Q: What is the target?

A: It is a DUF1059 domain-containing protein from Actinoplanes ferrugineus, possibly just one domain of it. The site combines helical surface with neighbouring loops.

Q: These are the sequences, with the nanobody binder numbered sequentially rather than by an antibody scheme.

Target: MSPDPGKCPATFRSPVTVPILSAMKLFSCGDVVPGCDAQFEHDSEDGILAAVAQHARDVHGLAAVSAELVAAVRSAMVSR

Starting nanobody: QVQLQESGGGLVQAGGSLRLSCAASRSIADNATMNWYRQPPGMQRELVATITNRGNTHYADSVKGRFTISRDRARNTVYLQMNSLKPEDTGVYYCNAFGVEYGPLGEYNYWGQGTQVTVSS

Predicted complex (target, then binder):
């Protein structure tokens, strides 16, 4: 039982796992609502959808986000 | 009032191709997001393809590379070109026009009656 610091002994070379950076998602409200200039950027689809739900309520008077609205928003997102 | 009429469905062998059409009765479809959905036998309706008002497209993972959505604004028609068809592509295909307008129209959501696609092995 002797530690052997000189040989890079049993130091396990755990690779540092570099987090995979998520692509940013971009959504322009004008792709769904003509004339609306709001734009959204988030690192996930869910982040975009949450922001859009609030915007749709506050600006467009949509009390509920329908499955069709979700589909339209998801389809208009772009990754960067 | 917008009416949507699908056509082009039918029976096709696996590996074959079909082109679906969705004719809109009025130009409101020019401002709408146009979708194709499908409902496989005994399953829930699922989104297949989308083309936005600005021409951006989106596809379900199961059809990427095989299906292409396109839009002919002059004819108020949206197409779904379906290549390399598989038996799991079998189902009723629905055209959908969805949009949100400022003012009293608000949200609008129109559906066609569907066209059957059957892919035999």
């Amino acid at each position: 039982m002797s530690p052997d610091p000189g040989k890079c002994p049993a130091t396990f070379r755990s690779p540092v796992t570099v987090p995979i950076l998520s692509a940013m998602k971009l959504f322009s409200c004008g792709d769904v609502v003509p004339g609306c200039d709001a734009q959204f950027e988030h690192d996930s689809e869910d982040g975009i959808l949450a922001a859009v739900a609030q915007h749709a309520r506050d600006v467009h008077g949509l009390a509920a986000v329908s499955a069709e609205l979700v589909a339209a928003v998801r389809s208009a997102m772009v990754s960067r | 009032q917008v009416q949507l009429q699908e056509s082009g469905g039918g029976l096709v062998q696996a590996g074959g191709s079909l082109r679906l059409s969705c004719a809109a009765s009025r130009s409101i479809a020019d401002n709408a997001t146009m979708n194709w959905y499908r409902q496989p036998p005994g399953m829930q309706r699922e989104l297949v393809a989308t083309i936005t008002n600005r021409g951006n497209t989106h596809y379900a993972d199961s059809v990427k590379g095989r299906f292409t959505i396109s839009r002919d604004r002059a004819r108020n028609t949206v197409y779904l070109q379906m290549n390399s068809l598989k038996p799991e592509d079998t189902g009723v295909y629905y055209c959908n026009a969805f949009g949100v307008e400022y003012g009293p129209l608000g949200e609008y959501n129109y559906w066609g009656q569907g066209t059957q696609v059957t892919v035999s092995s």

Which residues form the site?

A: On the target, it spans Gly30 to Cys36, Val59 to Leu62, and Ser66 to Ala76. All structures and binding effects here are computed predictions, not experimental measurements. Each step is compared with the baseline, the best design so far.

Q: The first step changes binder His58 to Ile in CDR2, where the histidine rests against target Ser75. What happens?

A: The variant scores far below the starting design, which remains the baseline. It has no reliable pose, so contacts cannot explain the drop. A polar ring may suit this serine better than a branched hydrocarbon.

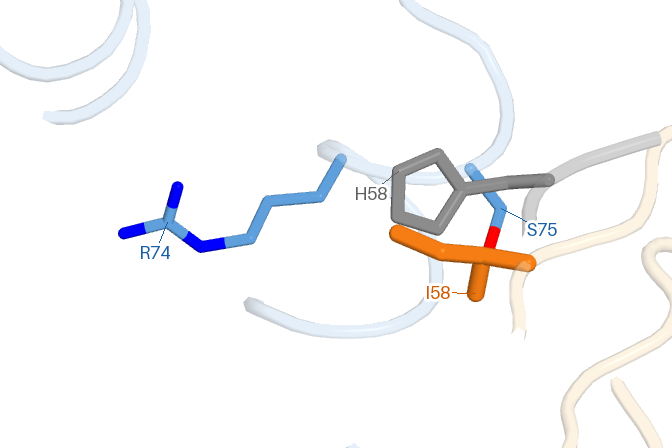
His58 to Ile near target Arg74 and Ser75, with the old side chain gray, the new one orange and target residues blue. These views use one predicted model apiece and draw its polar contacts as dashes; the text goes by what most predictions agree on, which may be fewer bonds.

Q: Next come Asn53 to Arg and Asn56 to Ser, both in CDR2. Asn53 grazes target Gly30, Asp31 and Pro34, while Asn56 grazes target Asp31 and Ala76. How does the pair fare?

A: It is predicted to strengthen binding greatly, and becomes the baseline. Arg53 hydrogen-bonds to the target's Gly30 backbone and lies against Asp31, Val32 and Pro34, while Ser56 only brushes target Ser75. Binder Val100 also gains contact with target His60, and binder Glu101 with target Pro34. A long, positive side chain plausibly suits the surface around an aspartate, but neither change is tested alone.

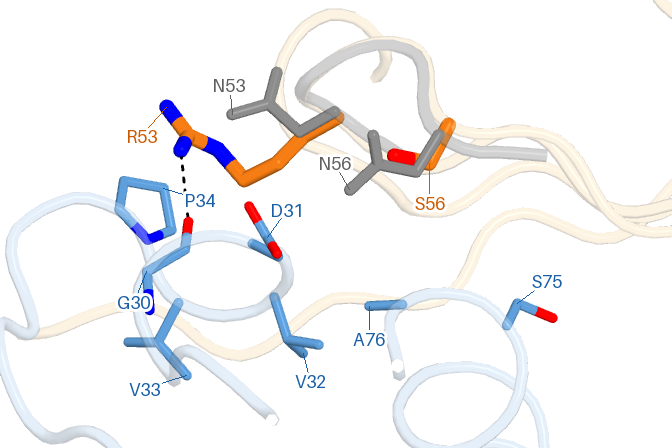
Asn53 to Arg and Asn56 to Ser, with target Gly30 to Pro34, Ser75 and Ala76.

Q: What about Thr50 to Gly in CDR2 with Tyr102 to Arg in CDR3? The threonine hydrogen-bonds to target Ser75, and the tyrosine contacts target Val33, Gly35, Cys36 and His60.

A: Together they are expected to hurt, and are dropped. Gly50 hardly reaches Ser75. Arg102 hydrogen-bonds to the target's Gly35 backbone but loses His60, and binder Glu101 leaves target Pro34. The new bond apparently fails to offset the losses, though either change could be responsible.

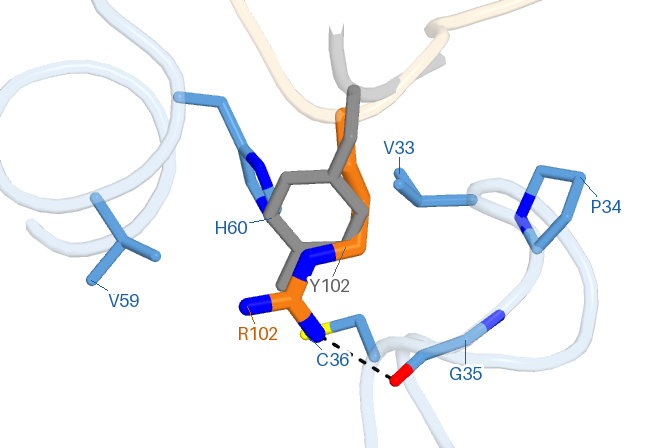
Tyr102 to Arg, with target Val33 to Cys36, Val59 and His60.

Q: Binder Asn109 in CDR3 touches target Glu68 and hydrogen-bonds to it. What does Asn109 to His do?

A: It scores above the baseline and is carried forward. His109 still lies against Glu68, but without the hydrogen bond, and binder Thr52 loses target Ala76. The contacts do not explain the gain. Perhaps the ring fits better, or takes on some positive charge beside the glutamate.

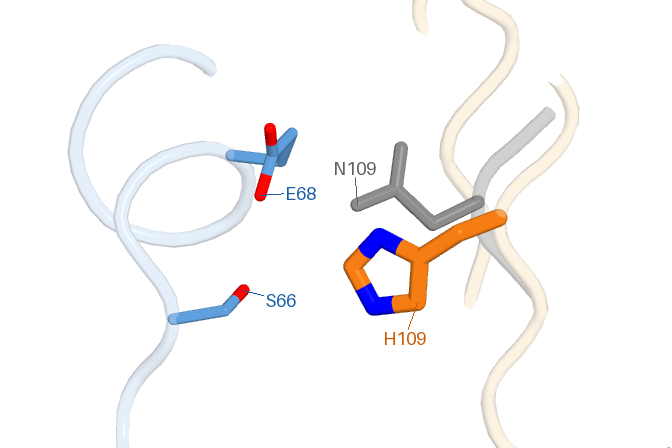
Asn109 to His, with target Ser66 and Glu68.

Q: In this baseline, binder Tyr102 lies against target Gly35, Cys36 and His60. What comes of Tyr102 to Ala?

A: The change is predicted to weaken binding sharply and is not kept. Ala102 has no lasting contact with the target. Binder Val100 loses target His60 and binder Glu101 loses target Pro34, although binder Arg54 gains a hydrogen bond to the target's Gly30 backbone. The ring probably both covers this patch and steadies its CDR3 neighbours.

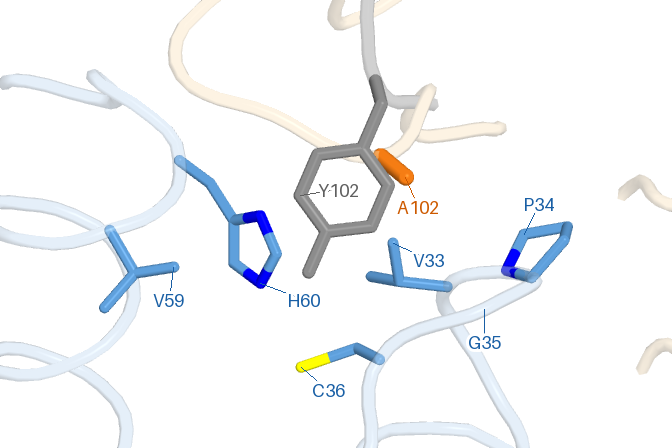
Tyr102 to Ala, with target Val33 to Cys36, Val59 and His60.

Q: And Ala32 to Ser in the binder's CDR1, where the alanine makes no persistent target contact?

A: That is expected to hurt badly, so the alanine stays. The serine makes no persistent contact either. Binder Glu101 loses target Pro34, while binder Thr52 regains target Ala76 and binder Arg54 bonds to target Gly30. These shifts do not clearly explain the drop, but a hydroxyl might disturb how the binder's loops sit together.

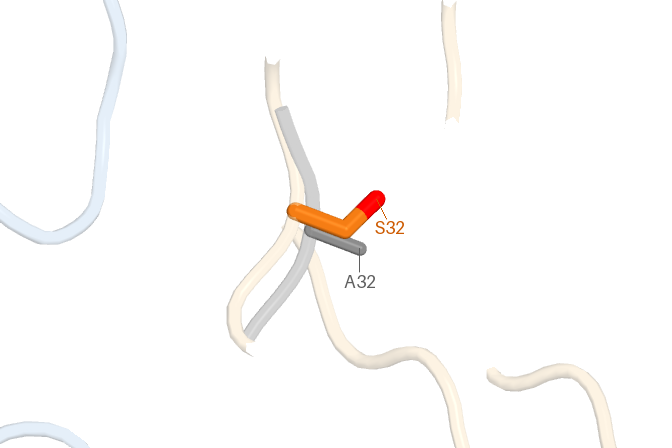
Ala32 to Ser, with no target residue near enough to draw.

Q: Suppose His58 to Ile and Tyr102 to Ala come together, replacing the binder residues that meet target Ser75 and target Gly35, Cys36 and His60?

A: The pair scores far below the baseline and is discarded. Ile58 still touches Ser75, but Ala102 holds no contact. Binder Thr52 loses Ser75, and binder Glu101 loses target Pro34. Tyr102 to Ala does heavy damage alone, so the isoleucine's share is unclear.

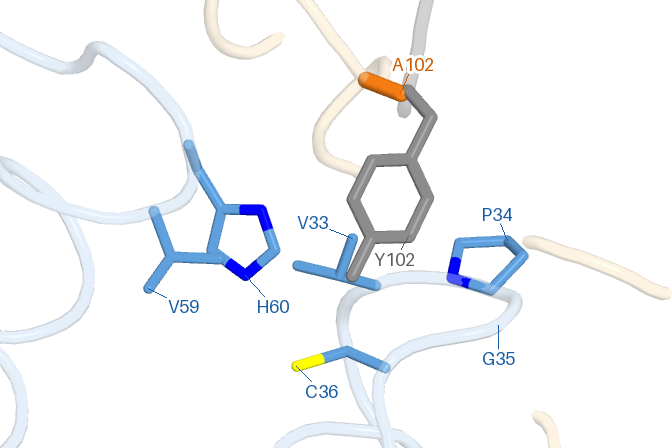
Tyr102 to Ala within the paired change, with target Val33 to Cys36, Val59 and His60.

Q: Another step pairs Tyr102 to Lys with Glu107 to Asp in CDR3. The tyrosine covers the same patch, and the glutamate touches target Leu62 and hydrogen-bonds to target Ser66. What is the result?

A: Binding is predicted to weaken greatly, and the baseline stands. No dependable pose emerges. Lysine lacks the flat ring and aspartate has less reach, but their effects cannot be separated.

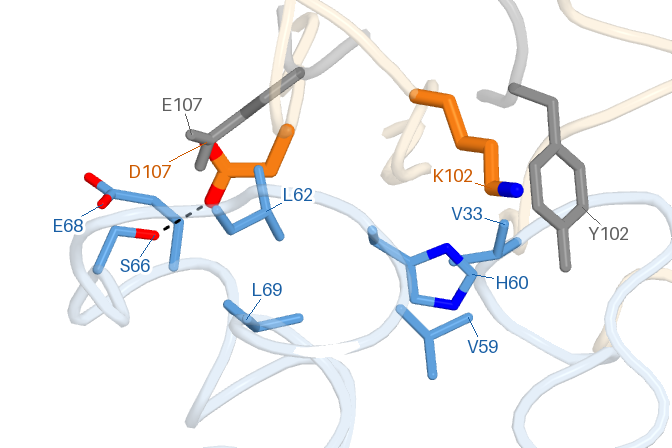
Tyr102 to Lys and Glu107 to Asp, with target residues including Val33, His60, Leu62 and Ser66.

Q: Binder Pro104 in CDR3 has no regular contact with the target. How does Pro104 to Gly compare?

A: It scores far lower, so proline is retained. Gly104 skims target His60, binder Arg54 bonds to target Gly30, and binder Glu101 loses target Pro34. Proline restricts the backbone whereas glycine frees it, so the cost may come from a floppier loop.

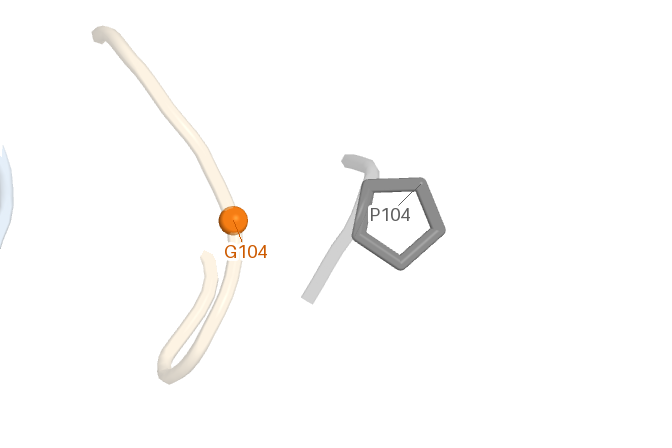
Pro104 to Gly, with the earlier binder laid onto the new pose and no target residue near enough to draw.

Q: What of Thr50 to Arg with Arg53 to Thr? Binder Thr50 sits against target Ser75, while Arg53 bonds to target Gly30 and contacts Asp31, Val32 and Pro34.

A: This pair is expected to hurt severely and is set aside. The model cannot place the binder with confidence. Arginine may crowd Ser75, or threonine may fall short of Gly30, and nothing here distinguishes the two.

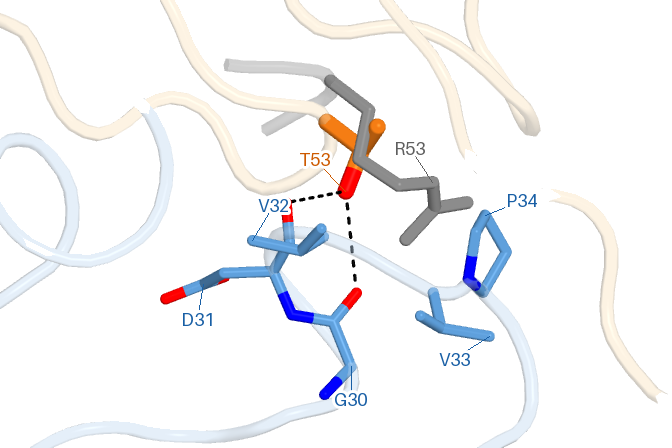
Arg53 to Thr, with target Gly30 to Pro34.

Q: Binder Phe98 in CDR3 lies on target Glu68, Leu69 and Ala72. What follows from Phe98 to Met?

A: Predicted binding weakens greatly, and phenylalanine stays. Met98 keeps Glu68 and Leu69 but misses Ala72. Binder Thr52 loses target Ser75, binder Glu101 loses target Pro34, and binder Glu107 comes near the like-charged Glu68, though binder Arg54 bonds to target Gly30. A flexible hydrophobic chain seems a poor substitute for a broad ring on this helix.

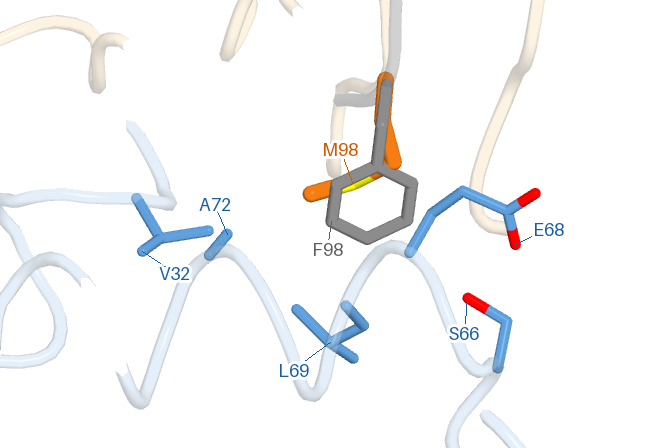
Phe98 to Met, with target residues including Glu68, Leu69 and Ala72.

Q: And Glu107 to Ile, at the binder position that touches target Leu62 and bonds to Ser66?

A: It scores far below the baseline and is rejected, with no trustworthy pose. Isoleucine cannot accept the serine's hydrogen bond. Aspartate could, but is shorter, so both polarity and reach may matter.

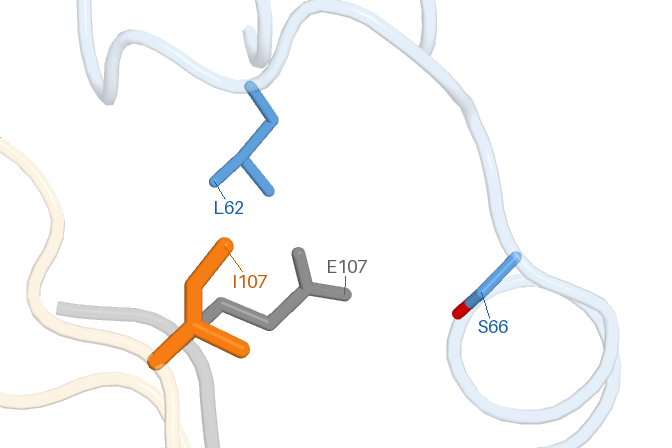
Glu107 to Ile, laid onto the earlier design's pose, with target Leu62 and Ser66.

Q: Now binder Ala32 to Ser comes with Val100 to Ile in CDR3. The alanine has no stable contact, and the valine meets target Val33, His60 and Leu62. How do they do?

A: They are expected to hurt greatly, and neither is kept. Ser32 stays out of contact, while Ile100 trades target His60 for Leu69. Among other shifts, binder Glu101 loses target Pro34 and binder Glu107 approaches target Glu68. The serine alone causes a large drop, so the isoleucine cannot be judged.

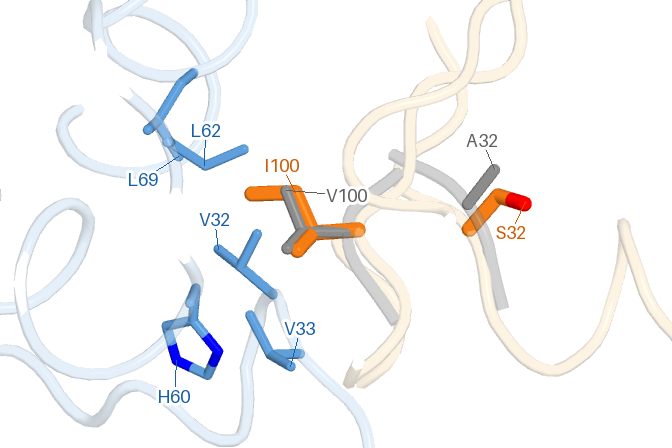
Val100 to Ile and Ala32 to Ser, with target Val32, Val33, His60, Leu62 and Leu69.

Q: What does Phe98 to Asn do where the binder's ring covers target Glu68, Leu69 and Ala72?

A: The design scores far lower, leaving the baseline unchanged, and its pose is uncertain. A small amide probably cannot cover the leucine and alanine. Taken with the methionine result, this suggests that the ring's shape matters.

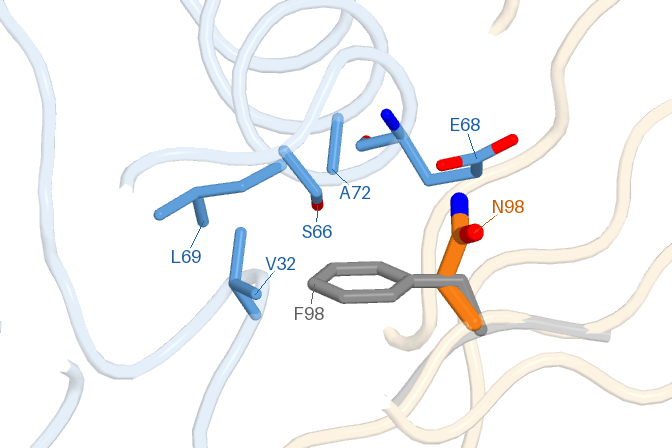
Phe98 to Asn, laid onto the earlier design's pose, with target residues including Glu68, Leu69 and Ala72.

Q: Binder Asn35 in CDR1 only brushes target Glu68 and Ala71. What about Asn35 to Tyr?

A: It is predicted to weaken binding and is not adopted. Tyr35 lies against Glu68 and hydrogen-bonds to its backbone, binder Ser56 gains target Ala76, and binder Arg54 bonds to target Gly30. However, binder Phe98 loses target Ala72, so the added bulk may displace more valuable packing.

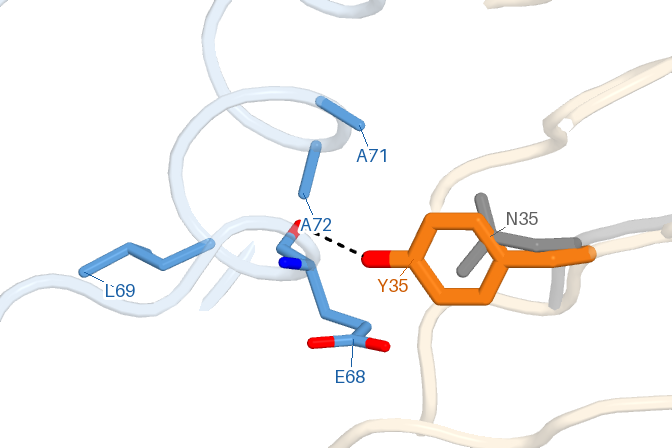
Asn35 to Tyr, with target Glu68, Leu69, Ala71 and Ala72.

Q: How does Val100 to Arg fare, given that the binder's valine contacts target Val33, His60 and Leu62?

A: It is expected to hurt badly, so valine remains. There is no convincing pose, but a long, charged side chain is probably ill suited to this largely hydrophobic spot.

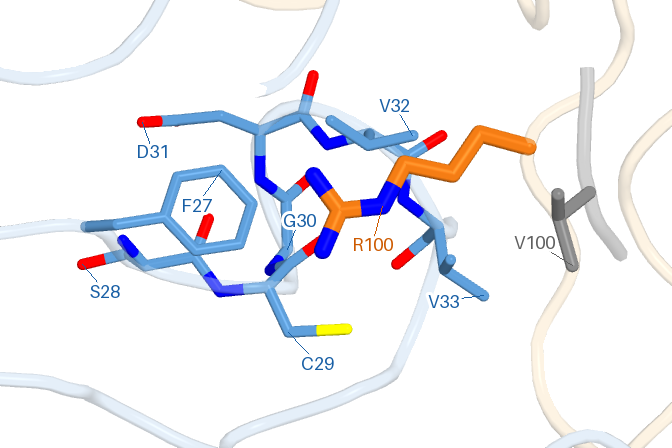
Val100 to Arg, laid onto the earlier design's pose, with target Phe27 to Val33.

Q: Which design is best overall?

A: The one carrying Asn53 to Arg, Asn56 to Ser and Asn109 to His. It scores far above the start, and its interface is predicted with confidence.

Final nanobody: QVQLQESGGGLVQAGGSLRLSCAASRSIADNATMNWYRQPPGMQRELVATITRRGSTHYADSVKGRFTISRDRARNTVYLQMNSLKPEDTGVYYCNAFGVEYGPLGEYHYWGQGTQVTVSS

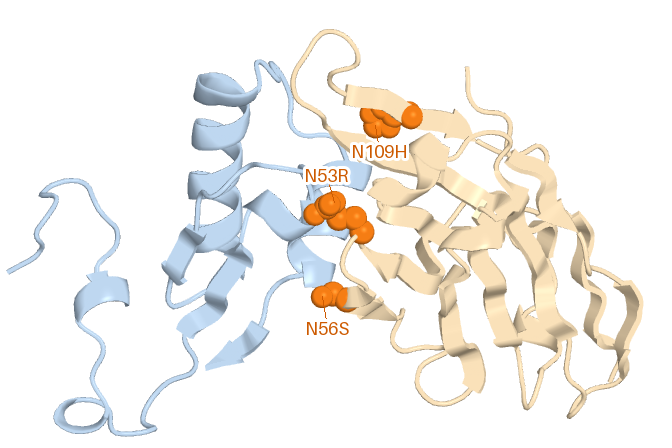
The whole final complex, with the target pale blue, the binder pale orange and the changed side chains as orange spheres.

Q: What does this target want from a binder?

A: In CDR3, the predictions favor aromatic rings at Phe98, over target Glu68, Leu69 and Ala72, and at Tyr102, against target Gly35, Cys36 and His60. They also favor a compact hydrophobic Val100, a Glu107 that reaches target Ser66, and His109 beside target Glu68.

In CDR2, they favor Arg53, together with Ser56, with the arginine reaching the target's Gly30 backbone while binder Arg54 forms a salt bridge with target Asp31. Binder Thr50, Thr52 and His58 provide polar side chains around target Ser75.

They disfavor replacing either aromatic ring, putting arginine at binder position 100, hydrophobic replacements at 58 or 107, and a bulky tyrosine at 35. They also favor leaving binder Ala32 and Pro104 alone, since these may shape the loops without steadily touching the target.